Mutational analysis of a minibinder against a Sphingobium acetyltransferase family protein

The target is a GCN5-related N-acetyl-transferase family protein from Sphingobium, or possibly one domain of it, and the binder is a helical miniprotein of 94 residues.

Target sequence: MDELQNVRDNEGEGRYELEGEGGTAIATYDRRDGALVFTHTQVPKALEGQGIASRLIAGALADVREKGLKVVPLCGFVAGYLDRHPEDQDLLALDAPG

Starting binder: HIDFRAEHFRRMRGIRGISERLIRRLYRLYRRLAREVRSLISEEDFLNRFIMAAKVVLVRVRYRGEEGRSDEDFARDVEDAALEFLPGYLRELQ

Modelled complex:
Amino acid sequence: MDELQNVRDNEGEGRYELEGEGGTAIATYDRRDGALVFTHTQVPKALEGQGIASRLIAGALADVREKGLKVVPLCGFVAGYLDRHPEDQDLLALDAPG
Amino acid sequence: HIDFRAEHFRRMRGIRGISERLIRRLYRLYRRLAREVRSLISEEDFLNRFIMAAKVVLVRVRYRGEEGRSDEDFARDVEDAALEFLPGYLRELQ
């Protein structure tokens, strides 16, 4: 419960954010019709090794699902997360308008 | 009776932008790579990873507007993605 509560969608900046001790981890996206295009994931050095990037992406994908959106994983970390978490792979924008 | 490996590739036929020719090329690539990485990951687990890599590459190609990408270039992108996700695998550069 608490892990996902701290991940927020900063729509004005086009990014998901998760605050930790000593900084904020972010996952930047561009919005497309029905999908979020994840372009960059950034974790402050002070937060590395704590699993914060995985928690950030888990919370972001939960929000994406709740909003009925899909994902285009340009970011290698997000693509890697999807590879390791089959339960989220249905979020890929395979059937996006094109 | 059913070759589950081939069935996963046949299911890709329903995905827009993936031709039968590309599917056959990807299946041949998968078989080669699975042999190369068998000490790191089971053939079955690698199949799932490889299919996921193909889907990721397709989604990226569509987003980037690269519909003219050849089957060969597409397959190379899939190979790179499948090996990049593999824990402990290091593709040595000569």

The site spans the target's strand residues R32, V37, V72 and P73, loop residues L74, L92 and L94, and a helical stretch including A79, G80, L82, D83 and Q89. It is largely nonpolar, with charged groups at R32 and D83. The starting binder meets it with its third helix, from R49 to Y63, and with F85 on its fourth. All structures and effects described here come from computation, not experiment. Each step mutates the running best and is compared with it.

Step 1. The first mutation is A to L at position 81, in the binder's fourth helix, where the alanine has no lasting contact with the target. It is predicted to be helpful, and L81 enters the running best. The leucine does not engage the target either, so contacts cannot explain the gain; better packing within the binder is one possibility.

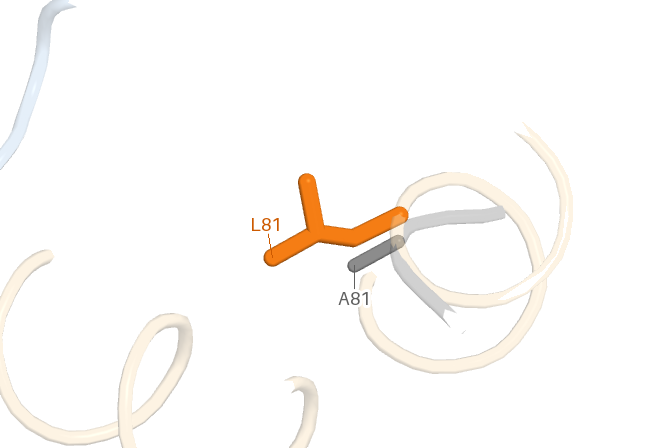
A to L at position 81, with the old side chain gray and the new one orange; target residues, blue in these close-ups, are too distant to appear. These views use one predicted model apiece and draw its polar contacts as dashes; the text counts only contacts that most of the models share.

Step 2. The binder's Y63, in the third helix, hydrogen bonds to target R32 and lies against R32, V37, V72 and L74. Changing Y to V at position 63 comes out behind in the prediction, and the tyrosine stays. Valine keeps a backbone hydrogen bond with R32 but no longer reaches L74, and binder M52 loses touch with target D83. The short side chain probably covers too little of this patch.

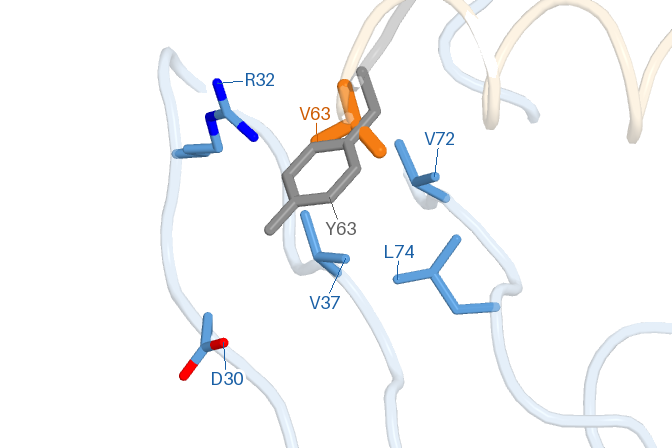
Y to V at position 63, with target D30, R32, V37, V72 and L74.

Step 3. The mutation M to F at position 52 replaces a third-helix methionine that rests on target L82, D83, Q89 and L92. The variant comes out ahead in the prediction and becomes the running best. Phenylalanine holds L82, D83 and Q89, though not L92 in this model. Since it finds no new partner, the benefit may come from a rigid ring fitting the surface better than a flexible chain.

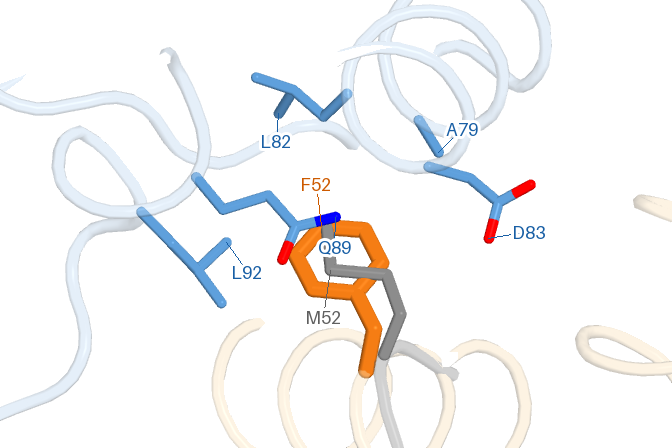
M to F at position 52, with target A79, L82, D83, Q89 and L92.

Step 4. In a binder loop, I to F at position 18 alters a residue with no persistent hold on the target. This is predicted to be helpful and is carried forward. The phenylalanine also stays clear of the target, leaving the improvement unexplained by contacts.

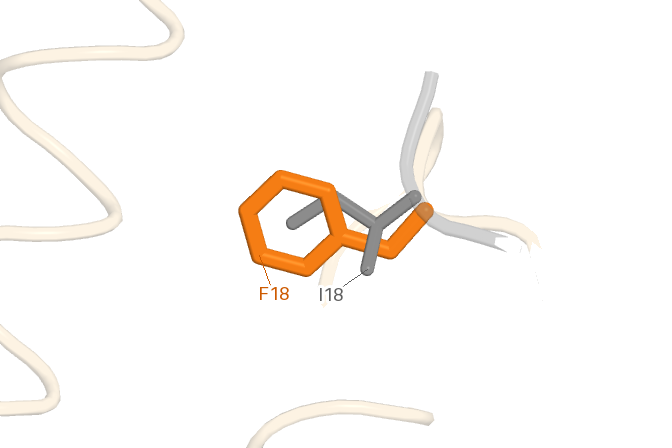
I to F at position 18, with no target residue near enough to draw.

Step 5. Next comes H to F at position 8, in the binder's first helix, where the histidine is away from the interface. The mutation is predicted to be harmless but brings no gain, so it is not kept. Phenylalanine likewise finds no target partner.

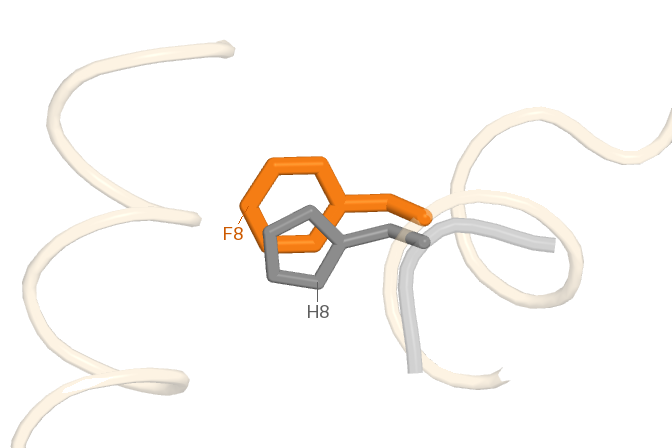
H to F at position 8, with no target residue in range.

Step 6. This step combines I to L at position 15, K to W at position 55 and F to E at position 85. The binder's loop residue I15 and helical K55 both touch target L94, while F85 covers A79, G80 and D83. The combination comes out far behind in the prediction and is discarded. L15 and W55 still meet L94, and W55 adds L92, but E85 leaves the target and binder R49 stops nestling against D83. A carboxylate is plausibly unwelcome beside the acidic D83, although no mutation is isolated here.

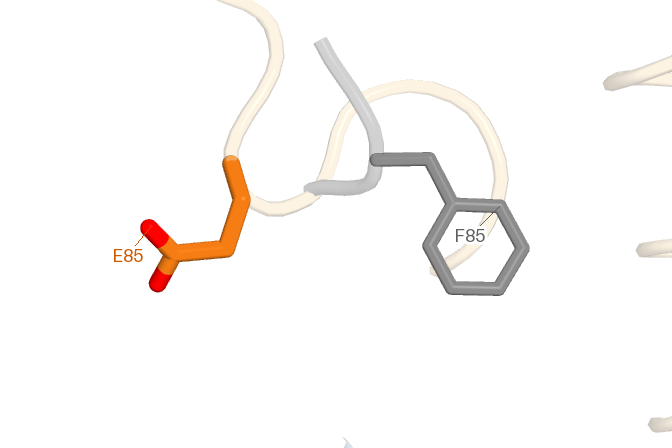
F to E at position 85, with the old binder laid onto the new pose and no target residue close enough to show.

Step 7. The mutations are A to R at position 6 in the first helix, R to M at position 69 in a loop, and P to A at position 87 in the fourth helix. None of the original residues has a stable target contact. Together they are predicted to be helpful, and all three join the running best. The new residues also stay off the target, yet binder F52 now reaches L92, V59 reaches A93, and E92 meets R84. Removing a proline may regularize the fourth helix, but the credit belongs to the set.

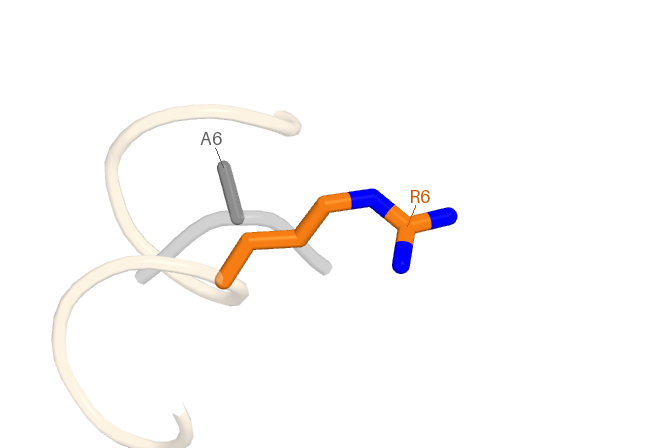
A to R at position 6, with no target residue nearby.

Step 8. The binder's F85, lying over target A79, G80 and D83, is now mutated alone, F to K at position 85. The prediction marks this as harmful, and F85 is retained. Lysine touches the same residues, while binder E92 parts from target R84. The small alanine and glycine probably offer a flat surface that suits a ring better than a flexible, charged chain.

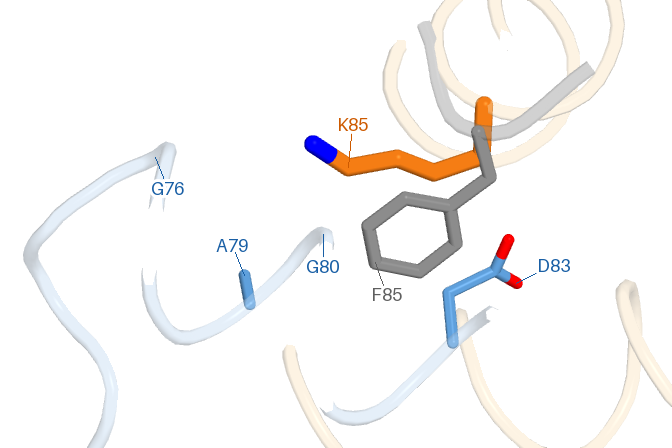
F to K at position 85, with target G76, A79, G80 and D83.

Step 9. Here V to I at position 59 accompanies Y to F at position 63 and F to I at position 85. Binder V59 sits against target V72, L92, A93 and L94, Y63 bonds to R32 on the strand patch, and F85 covers A79, G80 and D83. The variant comes out behind in the prediction and is dropped. I59 keeps the valine's partners, F63 keeps its packing without the hydrogen bond, and I85 touches only D83. Binder F52 gains A79, while V56 loses L92. The missing hydroxyl and reduced helix coverage are both plausible costs, and cannot be separated.

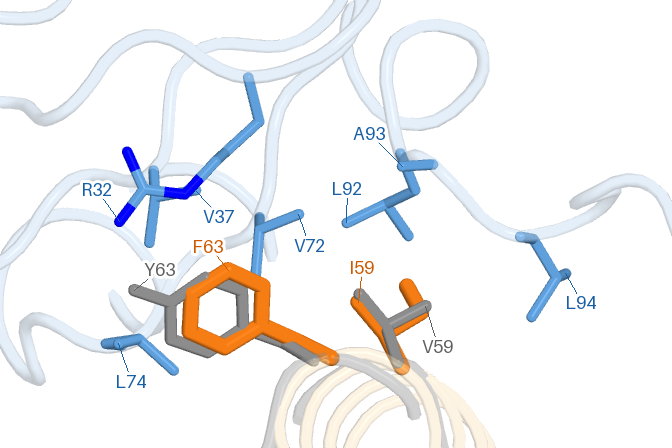
V to I at position 59 and Y to F at position 63, with target R32, V37, V72, L74 and L92 to L94.

Step 10. The binder's E84, in the fourth helix, only grazes target G76. Reversing its charge, E to K at position 84, makes no real difference in the prediction and is not adopted. Lysine has no lasting contact, which suggests that charge here matters little.

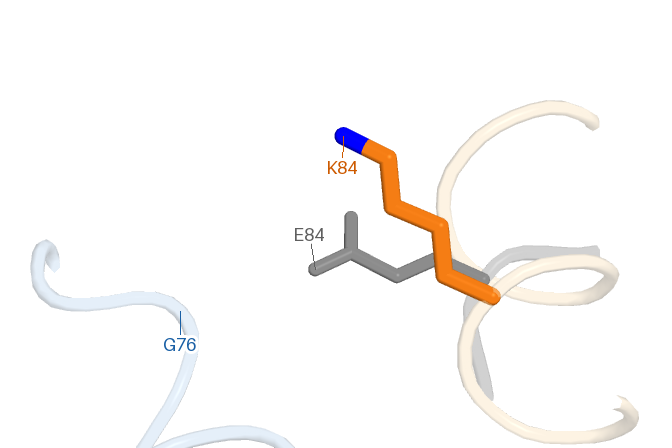
E to K at position 84, with target G76.

Step 11. The same glutamate, at the fringe of target G76, is next changed from E to M at position 84. The result is level in the prediction, so E84 remains. Methionine does settle against G76, but this peripheral contact apparently adds little.

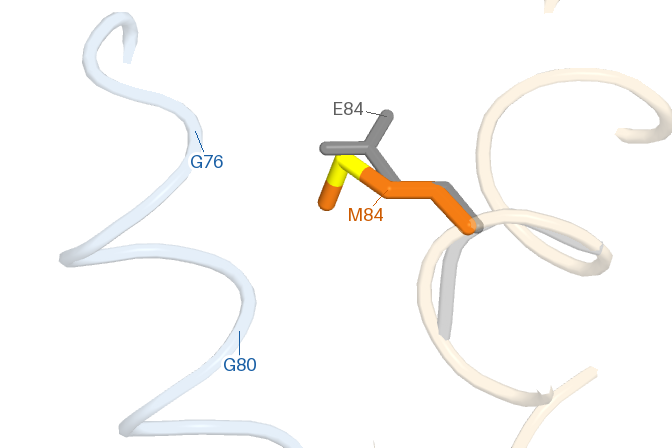
E to M at position 84, with target G76 and G80.

Step 12. In the binder's third helix, R to L at position 64 replaces an arginine that brushes target L74. It is predicted to be harmless, and the running best is unchanged. Leucine makes no regular contact, so the arginine's light touch seems dispensable.

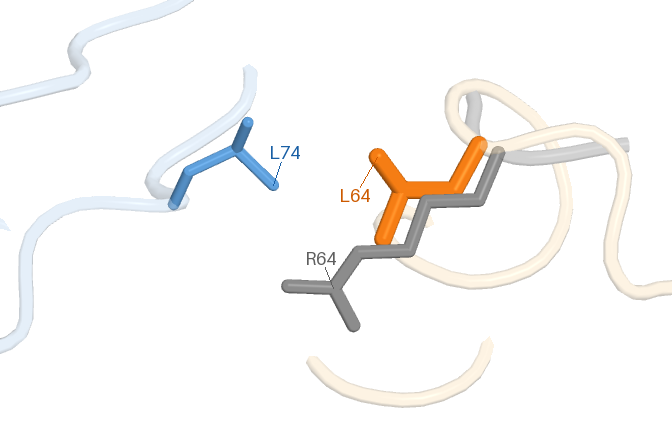
R to L at position 64, with target L74.

Step 13. The mutation S to P at position 19 affects a binder loop residue that does not engage the target. Predicted to be neutral, it is not carried forward. Proline also stays off the interface, and the loop seems to tolerate its restricted backbone.

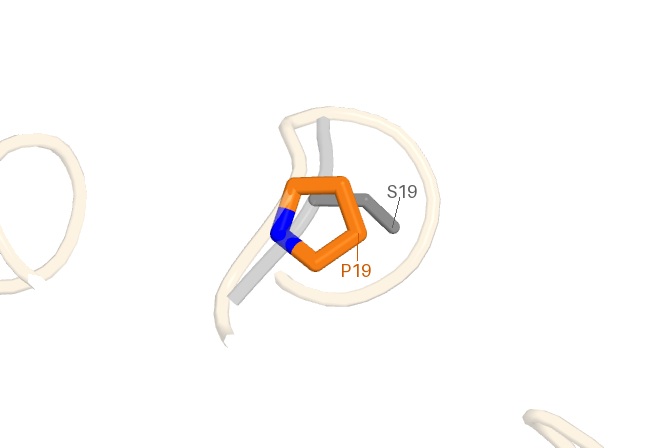
S to P at position 19, with no target residue close enough to draw.

Step 14. Binder R60, in the third helix, hydrogen bonds to the backbone of target P73 and L74 and leans on L74. Substituting R to I at position 60 is predicted to be harmless, though with no advantage, and R60 stays. Isoleucine gives up the hydrogen bonds but still meets L74. Nonpolar contact may be enough here, perhaps because the bonds barely repay the cost of taking arginine out of water.

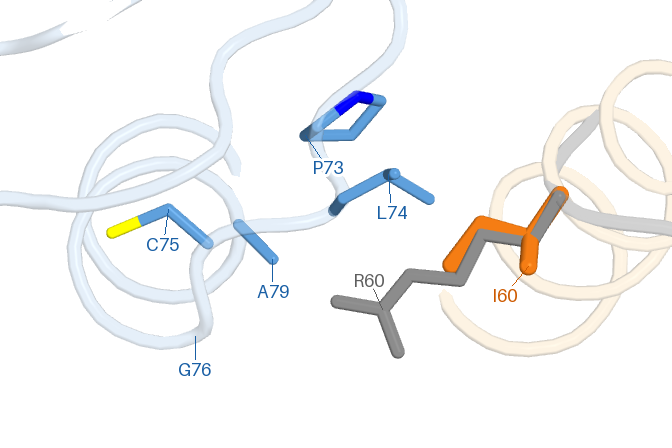
R to I at position 60, with target P73, L74, C75, G76 and A79.

Step 15. This step joins R to Q at position 16, K to H at position 55 and R to M at position 60. The binder's loop residue R16 skims target G98, K55 touches L94, and R60 bonds to the P73 and L74 backbone. The set is predicted to be harmful and is not kept. Q16 loses the target, H55 retains L94, M60 retains L74 without hydrogen bonds, and binder V56 slips off P73. Since isoleucine at position 60 is tolerated, the lost bonds alone are an unlikely explanation, and the cause remains unresolved.

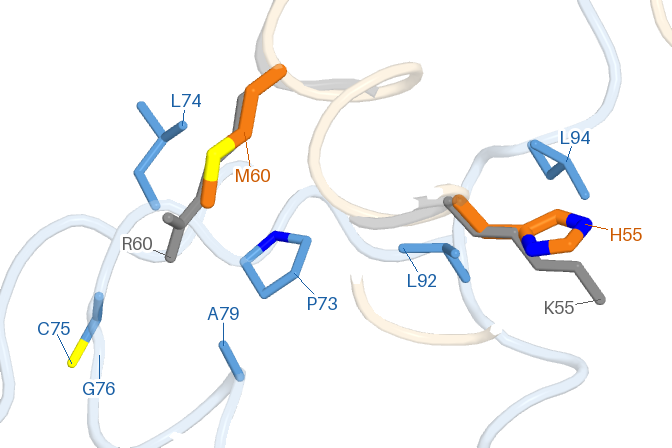
R to M at position 60 and K to H at position 55, with target P73 to G76, A79, L92 and L94.

Step 16. With F to R at position 85, the binder's ring over target A79, G80 and D83 is exchanged for a long basic chain. This comes out behind in the prediction, and phenylalanine is kept. Arginine touches G80 and D83 but misses A79 and forms no salt bridge; binder F52 also loses L92, and E92 loses R84. As with lysine, a positive charge near D83 seems a poor substitute for the ring.

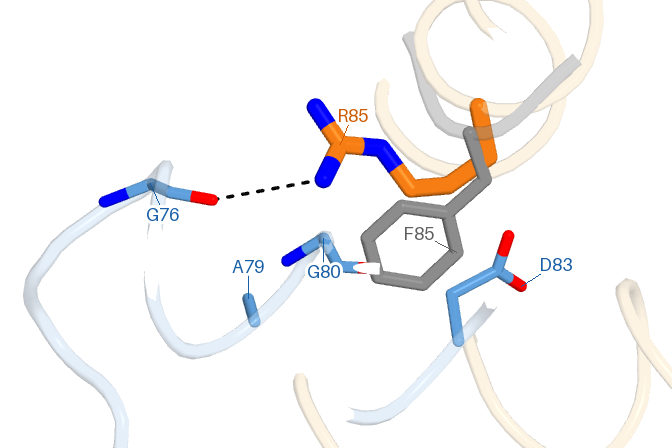
F to R at position 85, with target G76, A79, G80 and D83.

Step 17. Near the end of the binder's fourth helix, E to D at position 92 shortens a side chain that rests against target R84. The prediction is essentially unchanged, and E92 stays. Aspartate keeps the contact and adds a salt bridge with R84, which may be too exposed to water to contribute much.

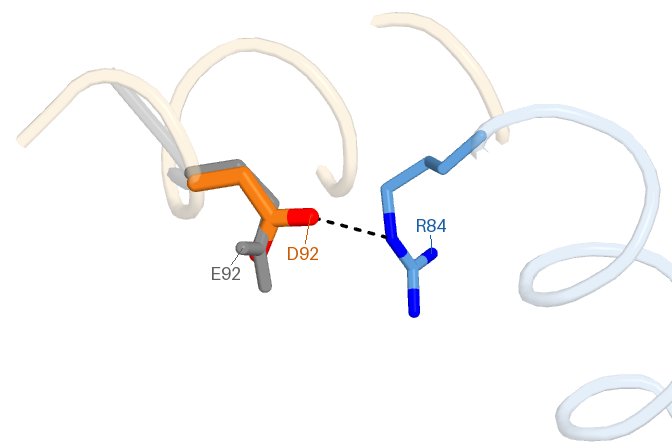
E to D at position 92, with target R84.

Step 18. The mutations are R to K at position 49, V to L at position 59 and F to W at position 85. Binder R49 holds target D83 through packing, a salt bridge and a backbone hydrogen bond; V59 touches V72 and L92 to L94; F85 covers A79, G80 and D83. Despite the similar chemistry, the combination is predicted to be harmful and is set aside. K49 keeps only the salt bridge, L59 loses V72 and A93, and W85 retains the phenylalanine's partners. Binder V56 also loses L92, Y63 its bond to R32, and E92 its contact with R84. The altered shapes may unsettle the whole interface, with no single mutation shown to be responsible.

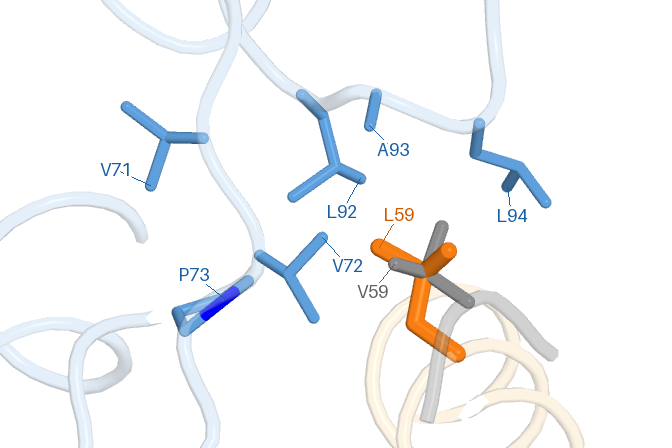
V to L at position 59, with target V71, V72, P73, L92, A93 and L94.

The best design overall is the one reached at step 7, carrying R6, F18, F52, M69, L81 and A87. It comes out far ahead of the start in the prediction, and its modelled interface is a confident one.

Final binder: HIDFRREHFRRMRGIRGFSERLIRRLYRLYRRLAREVRSLISEEDFLNRFIFAAKVVLVRVRYRGEEGMSDEDFARDVEDLALEFLAGYLRELQ

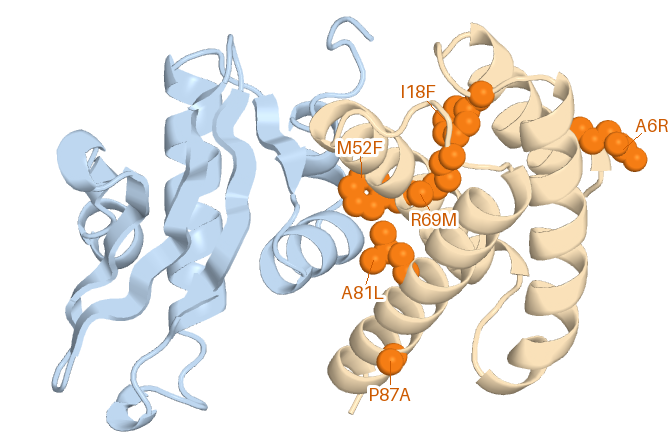
The final complex, with the target pale blue, the binder pale orange and the side chains that differ from the start as orange spheres.

Against this target, the predictions favor a helix laid along the nonpolar surface, supported by aromatic side chains. Single mutations support phenylalanine over methionine at binder position 52, against target L82, D83, Q89 and L92; tyrosine over valine at 63, against R32, V37, V72 and L74; and phenylalanine over lysine or arginine at 85, across A79, G80 and D83. Between these, the compact V56 and V59 fit the surface formed by target V72, P73 and L92 to L94. Binder R49 pairs with D83, I15 and K55 flank L94, and R62 bonds to the backbone of L94 and A96, though none of these residues is tested alone. Position 60 accepts arginine or isoleucine against L74.

The predictions disfavor shrinking the side chain at 63 or placing charge at 85, and both combinations that enlarge V59 fall behind. Added peripheral contacts at binder positions 84 and 92 bring no predicted gain. Residues outside the interface deserve attention, however, since all the retained mutations except F52 lie there and may act through the binder's own fold.